# Minibinder design review: UbiC transcription regulator-associated domain

The target was a UbiC transcription regulator-associated domain-containing protein from Streptomyces.

Target sequence: MRALIRPDVDWPHDVEVADSSPCRATDELAERLDVEPGTVLQRQVVECLDPGGRSAMLVTSWWPGRRRPHHDYVAEIDVIALDADQAHALGLTVDTAAYRLLRTRIDTAGRPVETADLILPMDRWTIRL

Starting binder: MSLSARIVPLPDPGRVAIEFEDDDGRYRVDPDADRVVFRSGDREYELRLRRDGDDLTLTFENGARIIVDLRRWPPSSPAAQLALRLFERRLRRR

A model of the two together, with the target as the first chain:
């Protein structure tokens, strides 16, 4: 049975920060955040834990400078096969089908403030937009 | 690459068509079909479309679902467009 997730709702359980290292915007990230390629971005990788302490989904977030408030989001959804690192983190088999949800949070003027990849095993989640 | 989609009401009550537009041109999903094919990498996914009131549900063959709230995300909205990017079924006359 699949649980329901809304991409704009904060995770209500524990998280584990797997990595928190800055990076430079690739062409894709630059387009998503409306910044120049090569712009320094903050980057955070978290494992969102279910009540049993197991990783339910993976979230990688990127933002330039300090985090700013957001008022809305836009989203793109793709279907991927989990790579080895993703599968290990989620306790699943490599190549398990998952959504890659590209969530971009925007301010009241429509400017991007943060973009994220949510990795959601398709057997576990129904996405509610 | 950019892909946009919109839901277009049809004359029959409760029926809609989905139009896609990418760099190659506009496409329309067959209004009599309840299925579309989405391609990602080497894989194909057949999705069933269902509208229940204000919800548009896209269902994969494995039972996975994406549910779009059409009241929050009207057909021209970015979120509705994103939900429909899974559609690669193209209604193109050649």
């Amino acid at each position: 049975m699949r649980a329901l997730i809304r991409p704009d709702v904060d995770w209500p359980h524990d998280v584990e920060v797997a990595d928190s290292s800055p990076c430079r915007a690739t062409d894709e990230l630059a387009e998503r955040l409306d910044v120049e390629p090569g712009t320094v971005l903050q980057r955070q990788v978290v494992e969102c834990l279910d009540p049993g302490g197991r990783s339910a989904m993976l979230v990688t977030s990127w933002w330039p400078g300090r985090r700013r408030p957001h008022h809305d989001y836009v989203a793109e959804i793709d279907v991927i096969a989990l790579d080895a690192d993703q599968a290990h983190a989620l306790g699943l088999t490599v190549d398990t089908a998952a959504y890659r949800l590209l969530r971009t949070r925007i301010d009241t003027a429509g400017r991007p403030v943060e973009t994220a990849d949510l990795i959601l095993p398709m057997d576990r989640w129904t996405i509610r937009l | 690459m950019s892909l946009s989609a919109r839901i277009v009401p049809l004359p029959d009550p409760g029926r809609v068509a989905i139009e896609f537009e990418d760099d190659d041109g506009r496409y329309r999903v067959d209004p009599d079909a309840d299925r579309v094919v989405f391609r990602s990498g080497d894989r194909e996914y057949e999705l069933r479309l269902r509208r229940d009131g204000d919800d548009l549900t896209l269902t994969f063959e494995n039972g996975a679902r994406i549910i779009v709230d059409l009241r929050r995300w009207p057909p021209s909205s970015p979120a509705a467009q994103l939900a429909l990017r899974l559609f690669e079924r193209r209604l193109r006359r050649r």

All structures and binding effects described here were computed predictions, not laboratory measurements.

## Trial 1: M1→S + A5→I

Neither binder M1 nor A5, in the first strand, had a stable target contact. On a first pass, the pair seemed to help predicted binding greatly, and it became the baseline.

The pose shifted. Binder S1 rested against target D78, I5 formed a backbone hydrogen bond with target I77, and binder S2 and L3 paired with target V79, which binder S40 and Y45 released. The new strand pairing probably drove the gain, though neither mutation was tested alone.

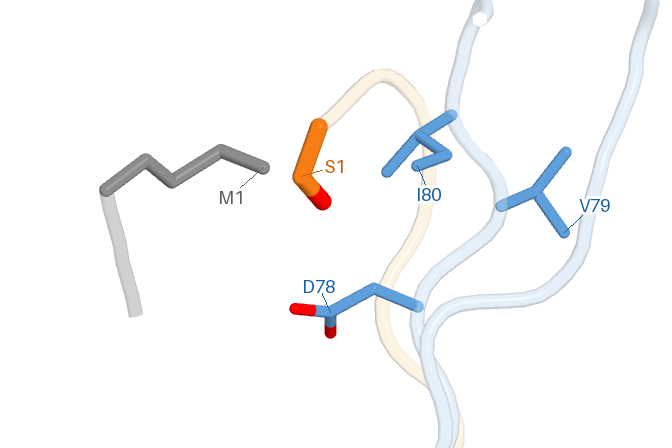
M1→S near target D78, V79 and I80 (blue), with the old side chain gray, the new one orange and the old binder overlaid on the new pose. Each close-up shows one of several predicted models, with close polar atoms joined by dashes; the description keeps to bonds found in a majority of the models.

## Trial 2: R6→K + A80→G + A83→L

Binder R6 lay against target E76. In the helix, A80 grazed target D72, V74 and I106, and A83 packed against the latter two. The mutations compromised predicted affinity.

K6 kept target E76, but G80 made no lasting contact and L83 kept only target V74. Binder S1 and S2 lost their hold on target D78 and V79. Glycine may also have destabilized the helix.

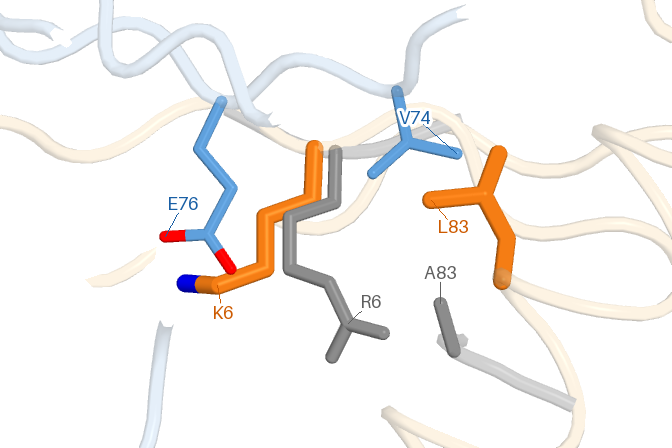
A83→L and R6→K with target V74 and E76, the old binder overlaid on the new pose.

## Trial 3: A79→L + A80→E

Binder helix residue A79 skimmed target I106 through G110, while A80 grazed target D72, V74 and I106. With both mutations in the sequence, expected affinity was lower.

Neither new residue held a contact, and binder S1 and S2 lost theirs, although binder I66 reached target L129. Larger side chains may have fitted poorly here, especially an acid near target D72.

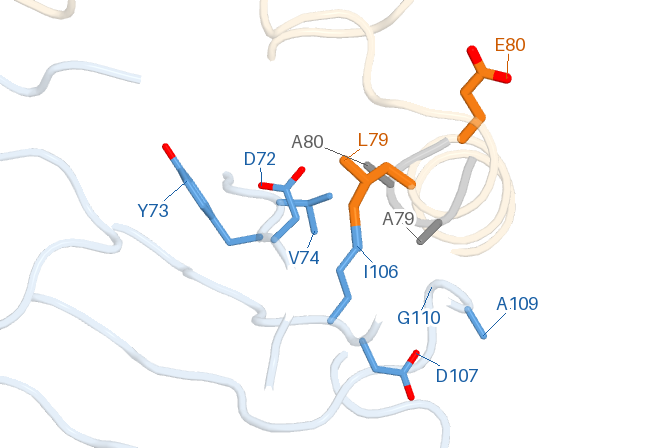
A79→L + A80→E with target D72, Y73, V74, I106, D107, A109 and G110.

## Trial 4: L3→A + A80→F

Binder L3 held target V79 through both backbone and side chain, while A80 lightly touched the patch around target V74. The modeled complex suggested looser binding than the baseline's.

A3 kept the backbone bond without the packing, and F80 found no partner. Binder I7, R43 and Y45 gained contacts as S1 and S2 lost theirs. Alanine was plausibly too short to cover hydrophobic target V79.

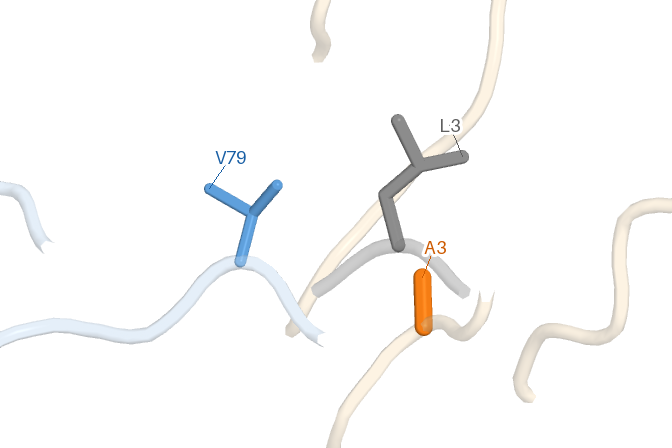
L3→A beside target V79.

## Trial 5: V68→A + D69→S

In the binder's seventh strand, V68 brushed target L129 and D69 paired with its backbone. The variant was predicted to perform worse than the baseline.

A68 packed against target L129 and S69 kept the backbone bond, so local contacts did not explain the decline. Farther away, binder S1 and S2 lost their contacts.

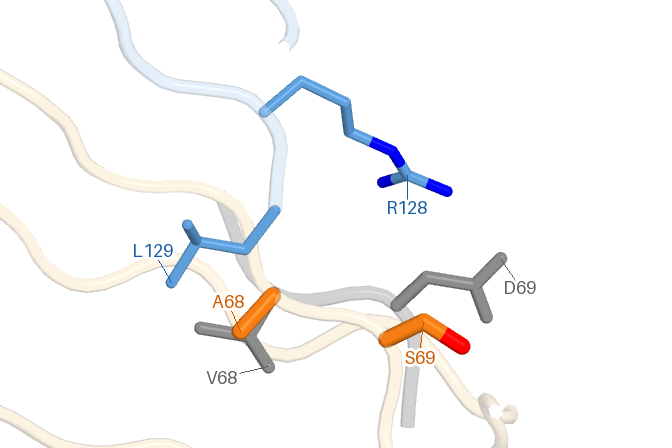
V68→A + D69→S with target R128 and L129.

## Trial 6: S2→K + F60→V

Binder S2 hydrogen-bonded to the backbone of target V79, and F60, in the sixth strand, packed against target V79, Y99 and M122. The pair seemed to hurt predicted binding severely.

K2 had no stable contact, V60 reached only target M122, and binder S1 left target D78. Valine probably underfilled the hydrophobic patch, and a new hydrogen bond from binder W73 to target L129 did not compensate.

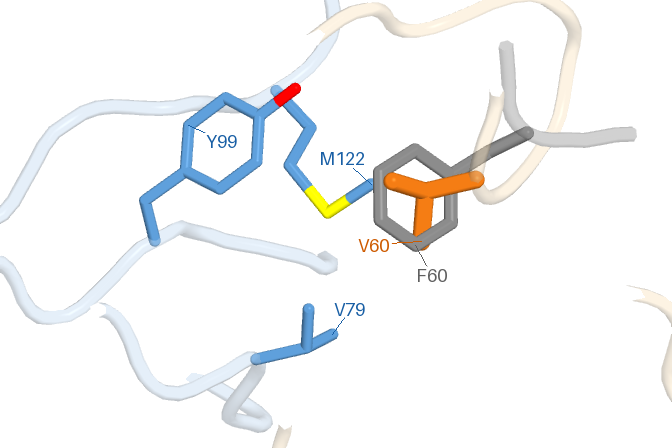
F60→V with target V79, Y99 and M122.

## Trial 7: G63→F + A83→L + L84→F

The backbone of binder G63 hydrogen-bonded to target R2. Helix residues A83 and L84 both met target V74, with A83 also against target I106. The mutations sharply compromised predicted affinity.

The binder could not be placed reliably, leaving no contacts to interpret. Phenylalanine may have strained the start of the seventh strand, or the added bulk may have crowded the helix.

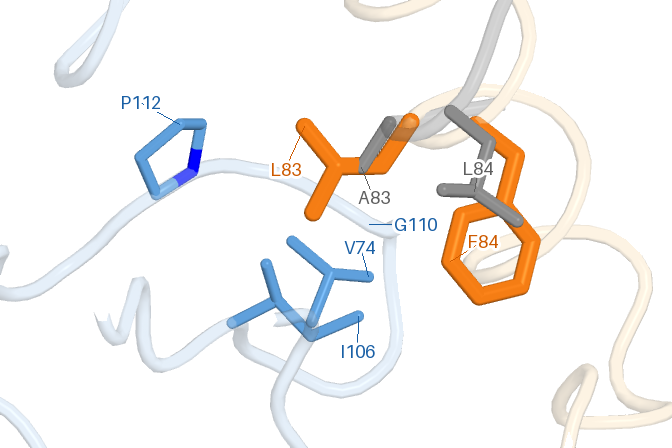
A83→L and L84→F with target V74, I106, G110 and P112.

## Trial 8: F60→L + A79→G

Binder F60 spanned target V79, Y99 and M122, and A79 skimmed target I106 through G110. Once both mutations were in, computed affinity was lower.

G79 still grazed most of that stretch, but L60 kept only target M122, and binder S1 and S2 lost their contacts. Like valine, leucine apparently lacked the ring's reach.

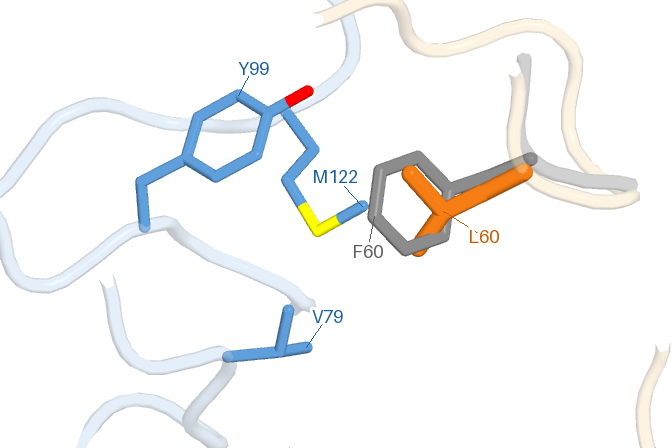
F60→L with target V79, Y99 and M122.

## Trial 9: L3→R + I5→A + W73→F

Binder L3 and I5 paired with target V79 and I77, while loop residue W73 lay against target Y73 and L129. The modeled complex suggested much looser binding.

All three positions disengaged, as did binder S1 and S2. Gains elsewhere, including a salt bridge from binder R15 to target E76, did not offset this. Placing a charge beside hydrophobic target V79 may have helped unzip the first strand from the target.

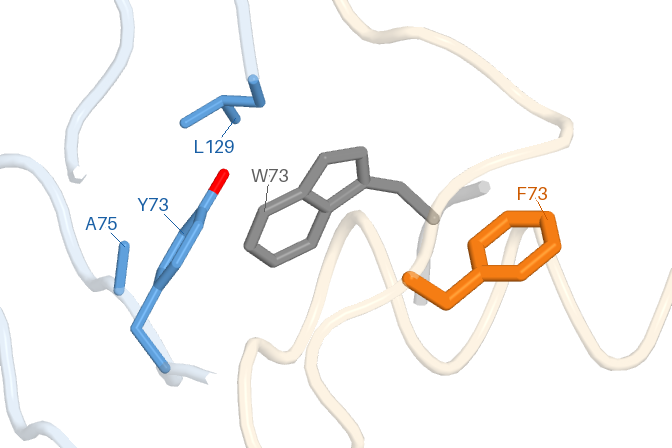
Binder W73→F with target Y73, A75 and L129.

## Trial 10: S2→L + I5→A

Binder S2 and I5 made backbone bonds with target V79 and I77, respectively. In the prediction, this variant fared worse than the baseline.

L2 traded hydrogen bonding for packing against target V79, A5 kept its backbone bond, and binder S1 left target D78. Alanine favors strands less than isoleucine does, which may have mattered, but the effects were not separated.

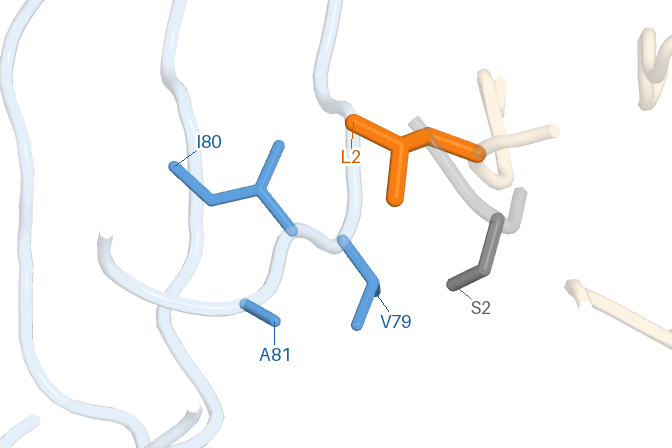
S2→L with target V79, I80 and A81.

## Trial 11: W73→Y + L84→R

Binder W73 rested against target Y73 and L129, and L84 against target V74. The pair seemed neutral for predicted binding and was not kept.

The new tyrosine only brushed target L129, and R84 had no lasting contact. New packing by binder I66, L82 and R89 against target L129, V74 and E31, respectively, may have balanced the losses.

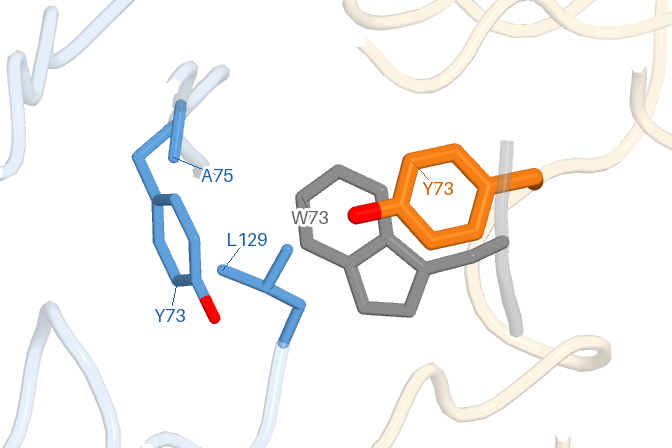
Binder W73→Y with target Y73, A75 and L129.

## Trial 12: S4→Y + I5→W

Binder S4 hydrogen-bonded to target D78, and I5 paired with target I77. The mutations reduced computed affinity.

Y4 and W5 packed against target E76 and I77, but both hydrogen bonds disappeared, along with the contacts of binder S1 and S2. The adjacent bulky rings probably held the strands apart.

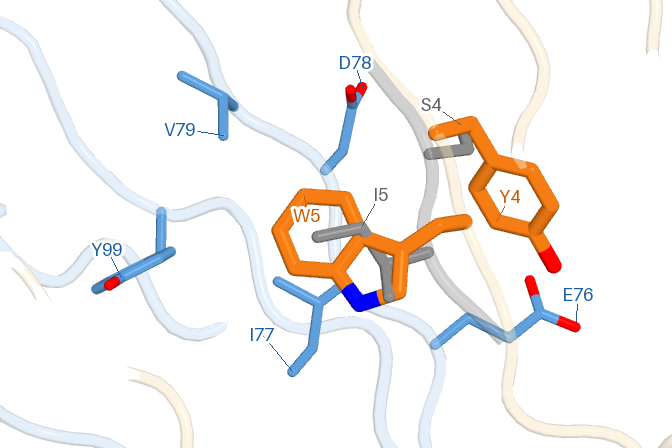
S4→Y + I5→W with target E76, I77, D78, V79 and Y99.

## Trial 13: L3→Y + R6→N + D55→S

Binder L3 held target V79, R6 lay against target E76, and D55 formed a salt bridge with target R128. With all three mutations present, expected affinity was essentially unchanged, and the baseline stayed.

Y3 preserved both backbone bond and packing, N6 only grazed target E76, and the salt bridge vanished. Binder S1 lost its contact, and S2 exchanged its hydrogen bonds for packing against target I80. Those lost contacts therefore appeared dispensable in this setting.

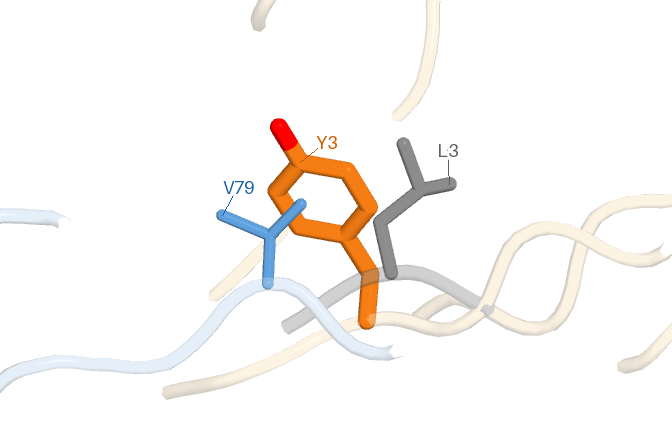
L3→Y beside target V79.

## Trial 14: N62→E + P75→W

In the binder's loops, N62 bonded through its backbone to target R2, and P75 brushed target D72. The modeled complex pointed to looser binding than the baseline's.

E62 kept its bond, but W75 found no partner. Binder W73 left target Y73 and L129, and binder S2 lost a hydrogen bond. Removing proline may have reshaped the loop that positioned W73.

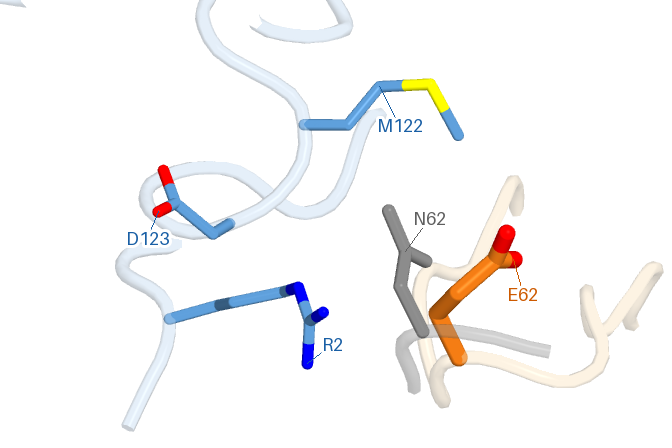
N62→E with target R2, M122 and D123.

## Trial 15: W73→Y + A83→L

Binder W73 contacted target Y73 and L129, and A83 contacted target V74 and I106. The variant was predicted to outperform the baseline and replaced it.

The tyrosine merely grazed target L129 and L83 kept only target V74, so the gain probably arose elsewhere. Binder R6 added a salt bridge to target D78 and a hydrogen bond to the backbone of target I77, while binder I7 met target L129. Both mutations had appeared in discarded variants, suggesting that context mattered.

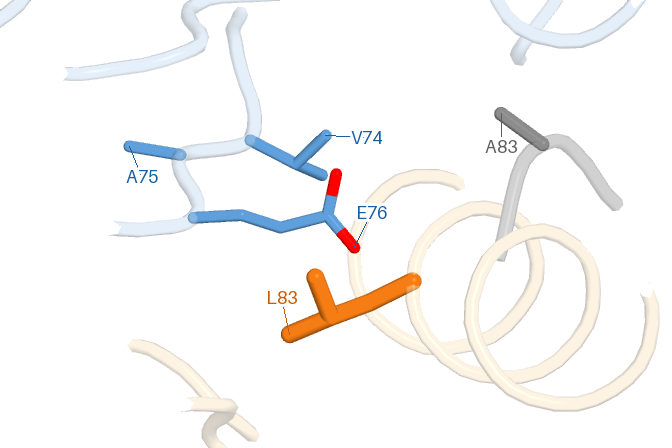
A83→L with target V74, A75 and E76, the old binder overlaid on the new pose.

## Trial 16: S4→M + R85→D

Binder S4 hydrogen-bonded to target D78, and helix residue R85 lightly touched target G110. The pair seemed to hurt predicted binding.

M4 packed against target E76, D78 and L102 without the hydrogen bond, and D85 held no contact. Binder R6 lost its new bonds, and binder R89 lost one to target E31. Extra packing apparently could not replace these polar interactions.

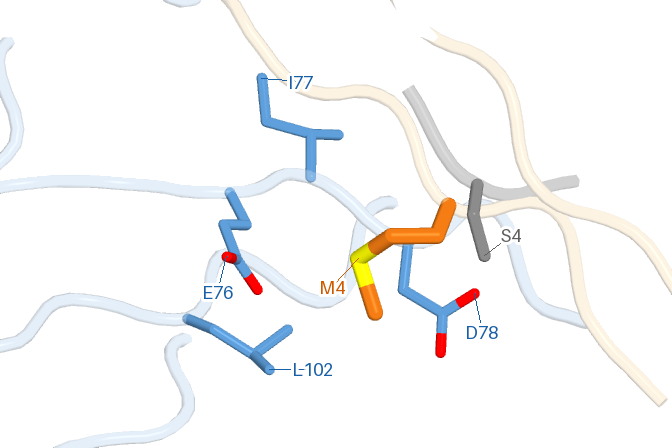
S4→M with target E76, I77, D78 and L102.

## Trial 17: S2→L + Q81→R + L84→R

Binder S2 bonded to the backbone of target V79, while helix residues Q81 and L84 had no stable contact in this baseline. The mutations boosted predicted affinity and were carried forward.

L2 kept the backbone pairing, unlike in trial 10, and packed against target V79 and I80. R81 grazed target A109 and R84 stayed free. Binder R72 gained a hydrogen bond to target Y73, while binder I7 left target L129. Hydrophobic cover over an intact pairing was a plausible, unisolated cause.

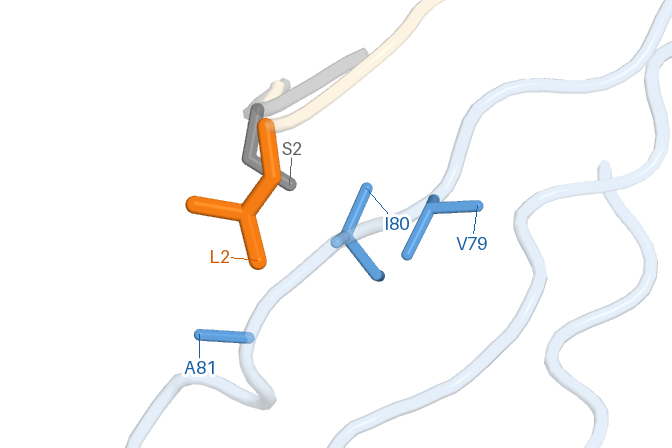
S2→L with target V79, I80 and A81.

## Trial 18: F60→Y + R89→S

Binder F60 covered target V79, Y99 and M122. Helix residue R89 engaged target E31 and formed a salt bridge with target D34. With both mutations in place, computed affinity was far lower.

Y60 kept the same partners and S89 still bonded to target E31, but the bridge was gone. So were the bonds from binder R6 to target I77 and D78, and from binder D69 to target R128. A buried hydroxyl, the lost charge, or both could have been responsible.

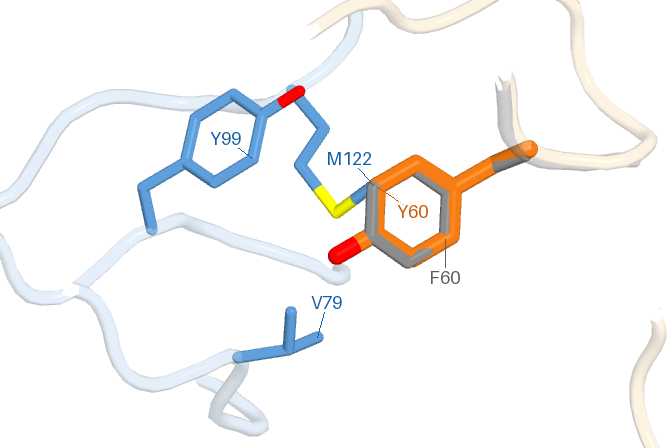
F60→Y with target V79, Y99 and M122.

## Trial 19: S4→G + R65→H

Binder S4 hydrogen-bonded to target D78, and the backbone of seventh-strand R65 bonded to target Y99 and I127. The modeled complex suggested looser binding than the baseline's.

G4 only brushed target I77 and D78, and H65 packed against target T126 without either backbone bond. Binder G63 and R93 also lost contacts. Both pairing strands were probably weakened.

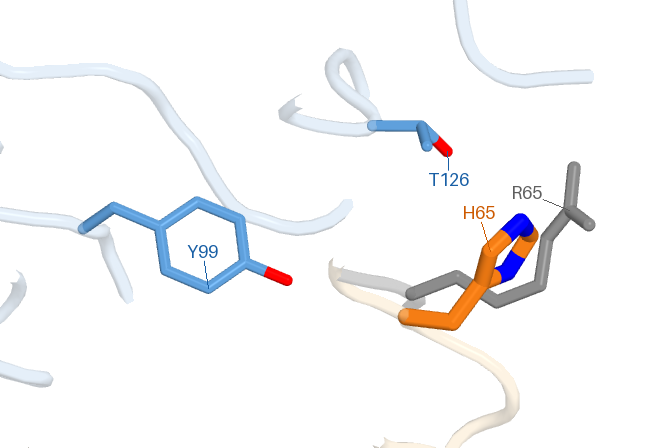
R65→H with target Y99 and T126.

## The best design and what the target wanted

The best design came from trial 17 and was predicted to bind far better than the start. It carried M1→S + S2→L + A5→I + W73→Y + Q81→R + A83→L + L84→R.

Final binder: SLLSIRIVPLPDPGRVAIEFEDDDGRYRVDPDADRVVFRSGDREYELRLRRDGDDLTLTFENGARIIVDLRRYPPSSPAARLLRRLFERRLRRR

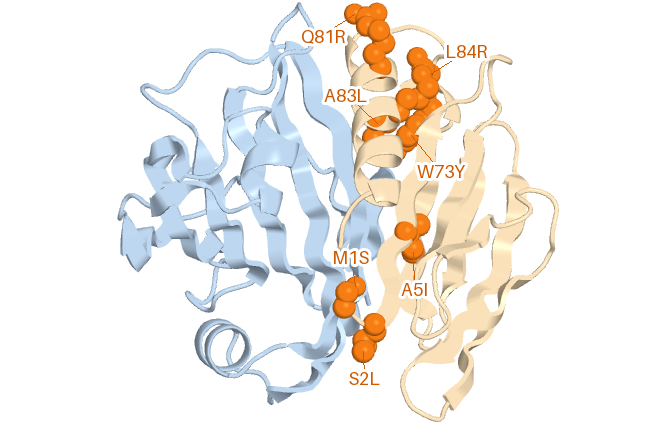
The final complex, with the target pale blue, the binder pale orange and side chains that differ from the start as orange spheres.

The predictions favored backbone pairing along two target segments: the binder's first strand against target I77 to V79, and binder R65, I67 and D69 against target I127 to L129. In the first strand, they favored leucine at 2 when isoleucine occupied 5, leucine or tyrosine at 3, and a small hydrogen-bonding serine at 4. Arginine at 6 suited acidic target E76 and D78.

They also favored phenylalanine at binder 60 over target V79, Y99 and M122. The preferred helix set L82 and L83 against target V74, with basic R85 and R89 facing target D34.

Disfavored variants shrank or hydroxylated binder F60, put alanine or arginine at 3, replaced S4 or I5, or changed G63, P75, A79 or A80. Because every trial combined mutations, these preferences remained inferences. Overall, the predictions favored added packing that preserved the strand hydrogen bonds, and disfavored bulk that disrupted the pairing.